Q: The target is a tetratricopeptide repeat protein from Streptomyces: MPLAERALRIDEAAYGPDDPYVSFDLVALATVHADLGDYATAVPLIARALRIREAHYPPDHLYIGYALLFKAQALHALNDPSAGEPARRGADILHRQLGRTHPKTEDAFALADRLRG

The starting binder is a nanobody, numbered sequentially along its chain: QVQLQESGGGLVQAGGSLRLSCAVSGSLDDSYLLGWYRQAPGKQREFVASIYGQTNTNYRDSVKGRFTISRDNAKNTVYLQMNSLKPEDTAVYYCNAIREPWLPDSGIYIYWGQGTQVTVSS

A: Every structure and binding outcome here comes from prediction, not measurement.

Q: What is your best estimate of whether Y52E strengthens, weakens or preserves binding?

A: Preserves it, by this estimate. In CDR2, Y52 rests against target L62 and L98. Glutamate keeps L62, gives up L98 and forms a salt bridge with target K104, which may offset the lost packing. The starting design remains the baseline.

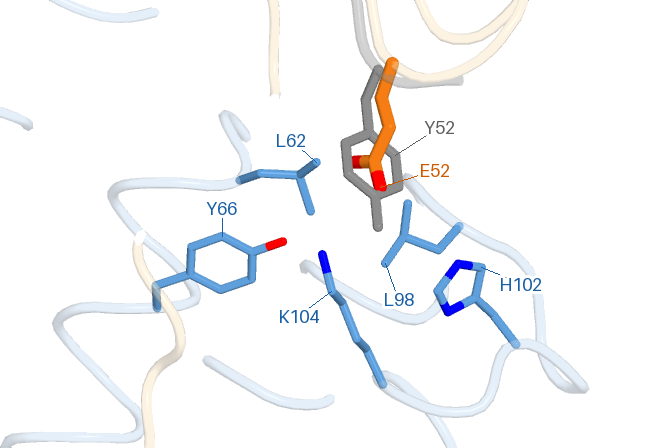
Y52E near target L62, L98 and K104, with the old side chain gray, the new one orange and target residues blue. The close-ups each come from a single predicted structure, whose polar contacts are dashed; a bond that most other predictions lack is treated as absent in the text.

Q: What would you expect L33N/S50W/Y52K/P101F to do to binding?

A: Probably weaken it greatly. In the baseline, L33 in CDR1 touches target L62 and Y63, S50 in CDR2 hydrogen-bonds to target H61, and P101 in CDR3 meets target V27 and A28. The variant has no reliable placement, so no single swap can be blamed.

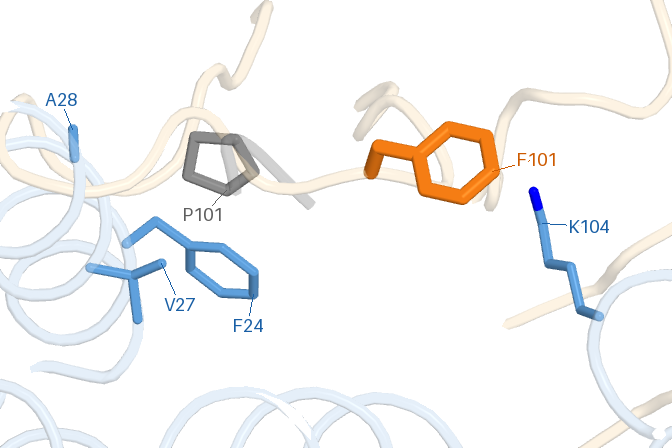
P101F laid onto the baseline pose, near target F24, V27 and A28.

Q: What is the predicted effect of I110V?

A: None. This CDR3 isoleucine lies against target Y21 and F24. Valine, one carbon shorter, reaches only Y21, so the F24 contact seems dispensable here. The baseline stays.

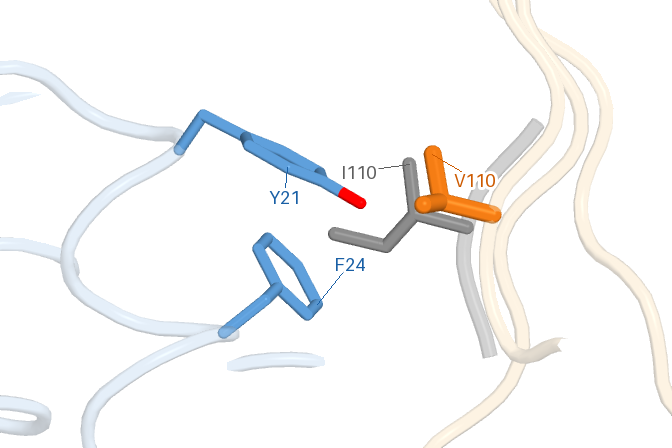
I110V beside target Y21 and F24.

Q: Should L33Y/Y52R/E100D/I110G bind more tightly or more loosely than the baseline?

A: More loosely, the prediction says. Aspartate shortens the CDR3 side chain that pairs with target R53, glycine removes the one covering target Y21 and F24, and both residues against target L62 change. Any of these could matter, but the pose is too uncertain to tell.

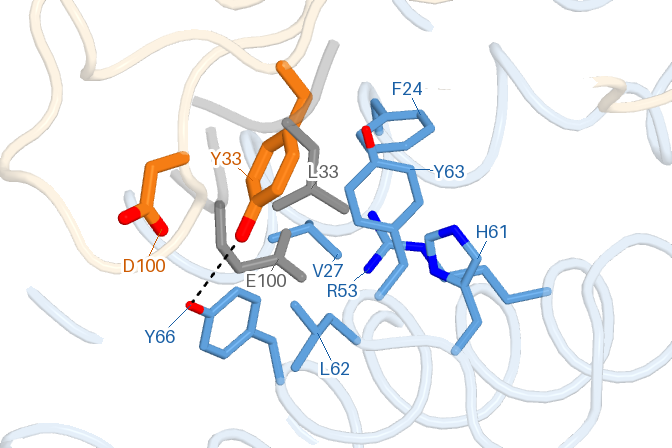
L33Y and E100D near target R53, L62, Y63 and Y66.

Q: How do you estimate L33F/S50G/Y52L/N58F affects binding?

A: Weakens it greatly, by this estimate. All four original residues meet the target's H61 to Y63 stretch, with N58 in CDR2 leaning on H61. Glycine cannot supply serine's side-chain hydrogen bond, but without a trustworthy pose the cause stays open.

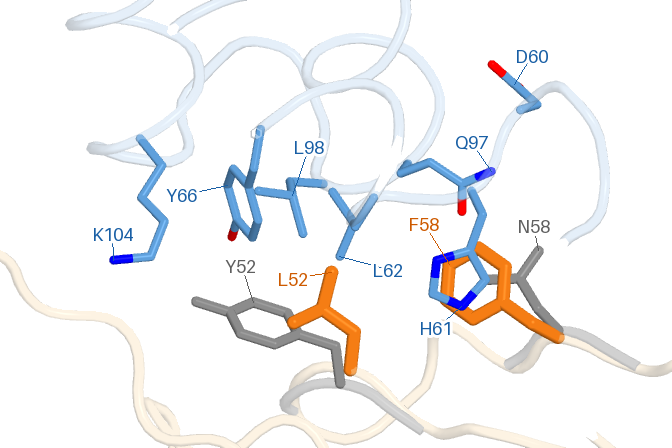
Y52L and N58F laid onto the baseline pose, near target H61, L62 and L98.

Q: What would you expect from S31A/Y59L/W102F/I110Y?

A: Probably no change in strength, though the pose differs. In CDR3, W102 contacts target V27, Y66, L69, F70 and Q73; phenylalanine keeps Y66 and L69 and adds L94, K104, D107 and A108. Y110 retains the old packing and hydrogen-bonds to target D25. In CDR1, A31's backbone bonds to target Y63, while position 59 in CDR2 contributes little either way. None of this is carried forward.

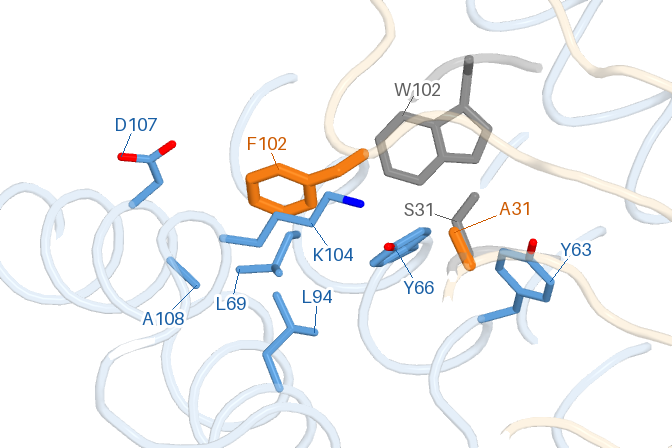
W102F and S31A near target Y63, Y66, L69 and K104, with the old binder laid onto the new pose.

Q: Briefly, what is the predicted consequence of L103W?

A: Improvement, and a large one. This CDR3 leucine only grazes target K104, whereas tryptophan lies against target Q73. The neighboring W102 trades target F70 and Q73 for K104 and D107. The broad ring may help both by adding surface and by reseating the loop. This becomes the baseline.

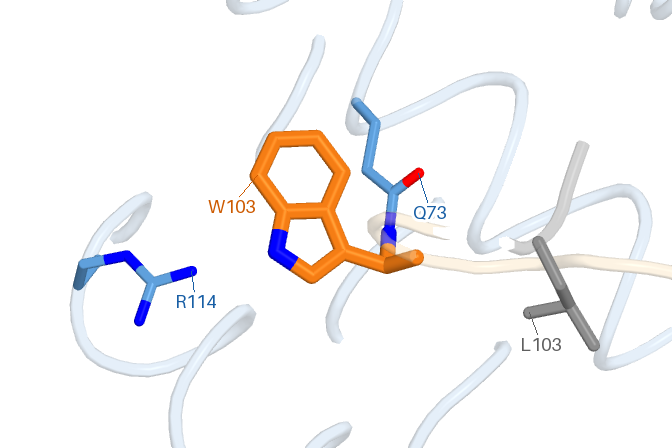
L103W near target Q73 and R114, with the old binder laid onto the new pose.

Q: Should W102F alone bind more tightly or more loosely than that baseline?

A: Much more loosely, as modelled. The smaller ring keeps target L69, D107 and A108 but loses Y66 and K104. It reached both in the earlier combination, so its fit seems to depend on the surrounding residues.

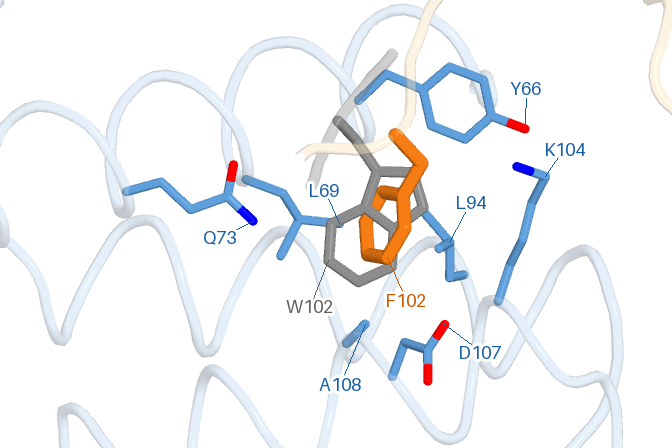
W102F among target Y66, L69, K104, D107 and A108.

Q: What is your estimate for L33I/N58D/I98M/E100Y?

A: Much weaker binding, by this estimate. Y100 still touches target Y66 but loses V27 and the salt bridge to R53, while D58 puts a negative charge near target D60. I33 trades target H61 for Y66, and M98 in CDR3 keeps target F24 and Y63. The charge changes are plausible causes, though neither is isolated.

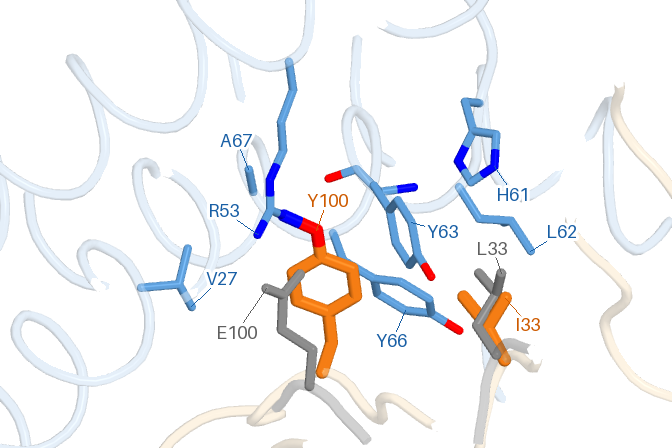
E100Y and L33I near target R53, H61, Y63 and Y66.

Q: What would you expect Y52L to do?

A: Probably weaken binding greatly. Leucine keeps target L62 and gains H61 but loses L98. The pose shifts, and framework Y37 loses its hydrogen bond to target Y57. Glutamate also lost L98, yet gained a salt bridge, so leucine may lack both tyrosine's reach and a compensating charge.

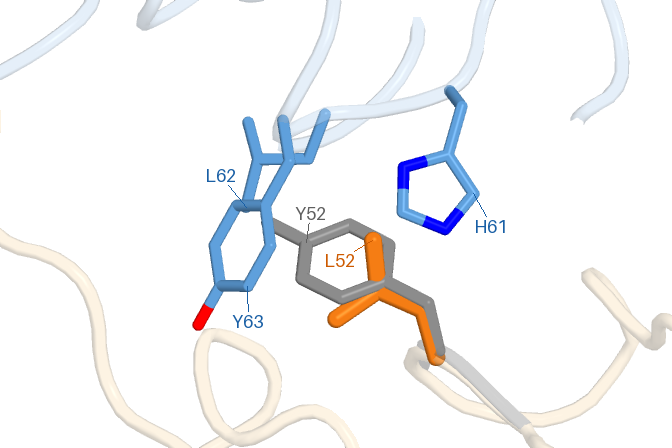
Y52L near target H61, L62 and Y63, with the old binder laid onto the new pose.

Q: In brief, what is predicted for I108W?

A: Decline, a steep one. This CDR3 isoleucine sits on target V27 and A28. Tryptophan keeps both and adds F24, so the contacts do not explain the result.

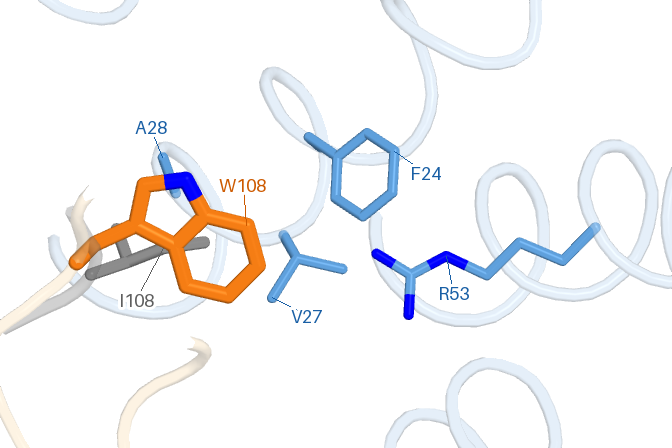
I108W beside target F24, V27 and A28.

Q: Is P101L predicted to bind more tightly or more loosely?

A: Far more loosely. Proline now only brushes target T31, and leucine only brushes target Y66. Yet the pose shifts, breaking the bond between binder Y37 and target Y57. Proline's rigid ring may be holding CDR3 in shape.

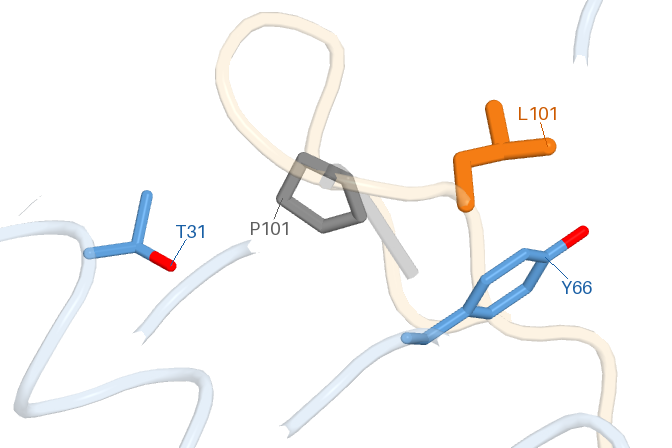
P101L near target T31 and Y66.

Q: By your estimate, does N56I strengthen, weaken or preserve binding?

A: Strengthens it, by this estimate. In CDR2, asparagine hydrogen-bonds to the side chain and backbone of target Q97. Isoleucine gives up those bonds but lies against both Q97 and L98, suggesting that this patch suits a nonpolar partner. CDR3 also adjusts, with W103 bonding to target D35. This is the new baseline.

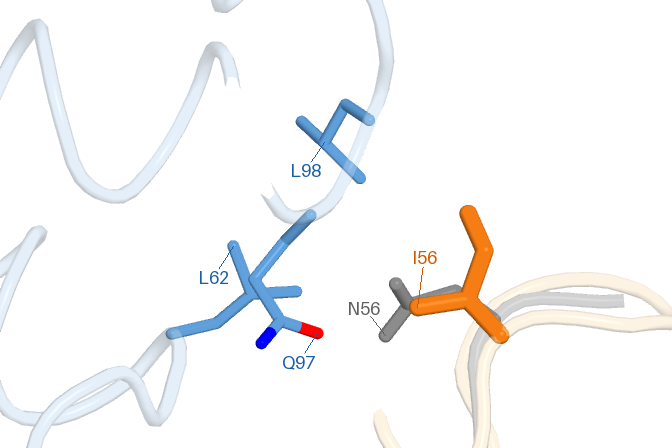
N56I near target L62, Q97 and L98.

Q: What would you expect of S50N/Y52I/I98V/I108Q?

A: Probably much weaker binding. The swaps alter the hydrogen-bond partner of target H61, remove the ring against target L62, L98 and K104, trim the side chain on target F24 and Y63, and put a polar group by target T31. No dependable pose emerges to separate their effects.

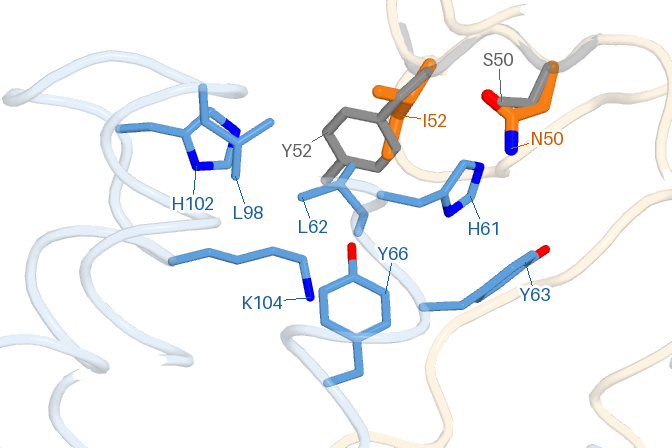
Y52I and S50N laid onto the baseline pose, near target H61, L62 and L98.

Q: What is the predicted consequence of S31D/L33T/W102F/W103N?

A: Improvement. S31 has no steady partner, whereas aspartate forms a salt bridge with target K104. T33 keeps only target Y63. F102 loses target F70 but holds Y66, L69, L94 and K104, adds D107 and A108, and bonds through its backbone to Q73. N103 surrenders tryptophan's contacts with target A34, D35, Y39 and F70 and hardly touches Q73, while binder P104 picks up F70. Since W102F alone fared badly earlier, the credit belongs to the combination, which becomes the baseline.

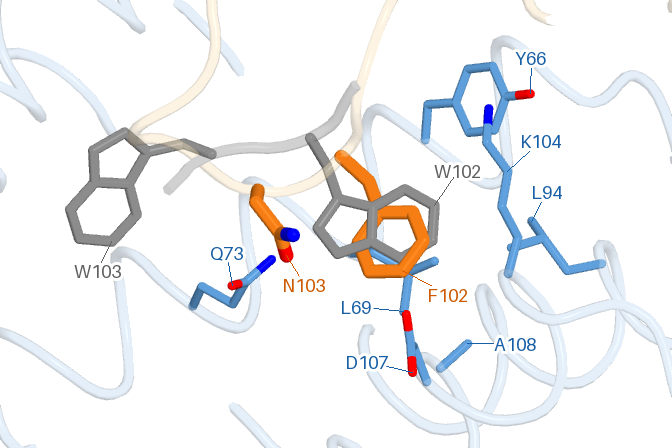
W102F and W103N near target Y66, L69, Q73 and K104.

Q: Should T33R bind more tightly or more loosely than that?

A: Much more loosely, according to the prediction. Threonine sits against target Y63, and with arginine no convincing pose appears. A long, charged side chain may not fit a spot that has held compact, uncharged ones.

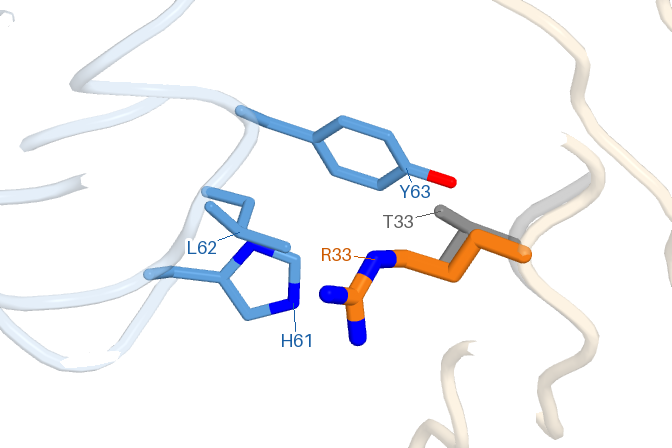
T33R near target H61, L62 and Y63.

Q: Which design comes out best overall?

A: The one carrying S31D/L33T/N56I/W102F/L103N relative to the start. It is predicted to bind far better, with a confidently modelled interface: QVQLQESGGGLVQAGGSLRLSCAVSGSLDDDYTLGWYRQAPGKQREFVASIYGQTITNYRDSVKGRFTISRDNAKNTVYLQMNSLKPEDTAVYYCNAIREPFNPDSGIYIYWGQGTQVTVSS

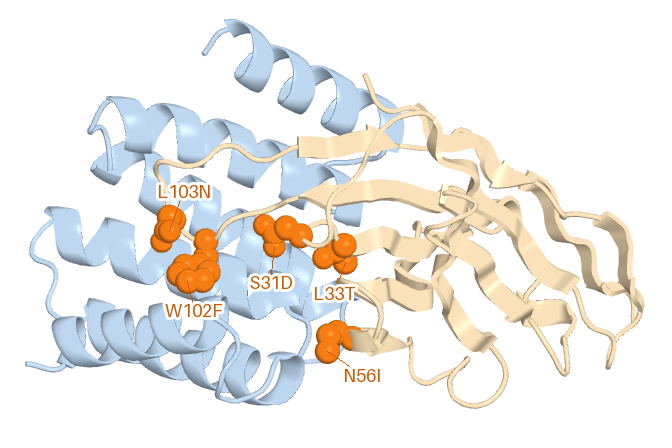
The final complex, with the target pale blue, the binder pale orange and side chains that differ from the start as orange spheres.

Q: What does this target want from a binder?

A: The predictions favor nonpolar packing on its helices, flanked by matched charges. In CDR3, that means an aromatic ring at 102 against target Y66 and L69, its size chosen together with its neighbors, and aliphatic I98 and I108 around target F24. Tryptophan at 103 helps beside W102 but is unnecessary in the final combination, and 110 tolerates valine.

In CDR2, they favor tyrosine at 52 against target L62 and L98, though glutamate is tolerated in the starting design, and isoleucine at 56 by target Q97. In CDR1, position 33 suits a compact, uncharged residue against target Y63.

The best design pairs binder D31, R45 and E100 with target K104, D19 and R53 respectively. It also keeps S50 bonded to target H61, and framework Y37, F47 and W112 against target Y57, P58 and Y21, although none of these is tested alone.

The predictions argue against arginine at 33, leucine at 52 or 101, tryptophan at 108 and, less certainly, a negative charge near target D60. Every variant that changes position 52 along with other residues also loses its pose, so that region calls for one swap at a time.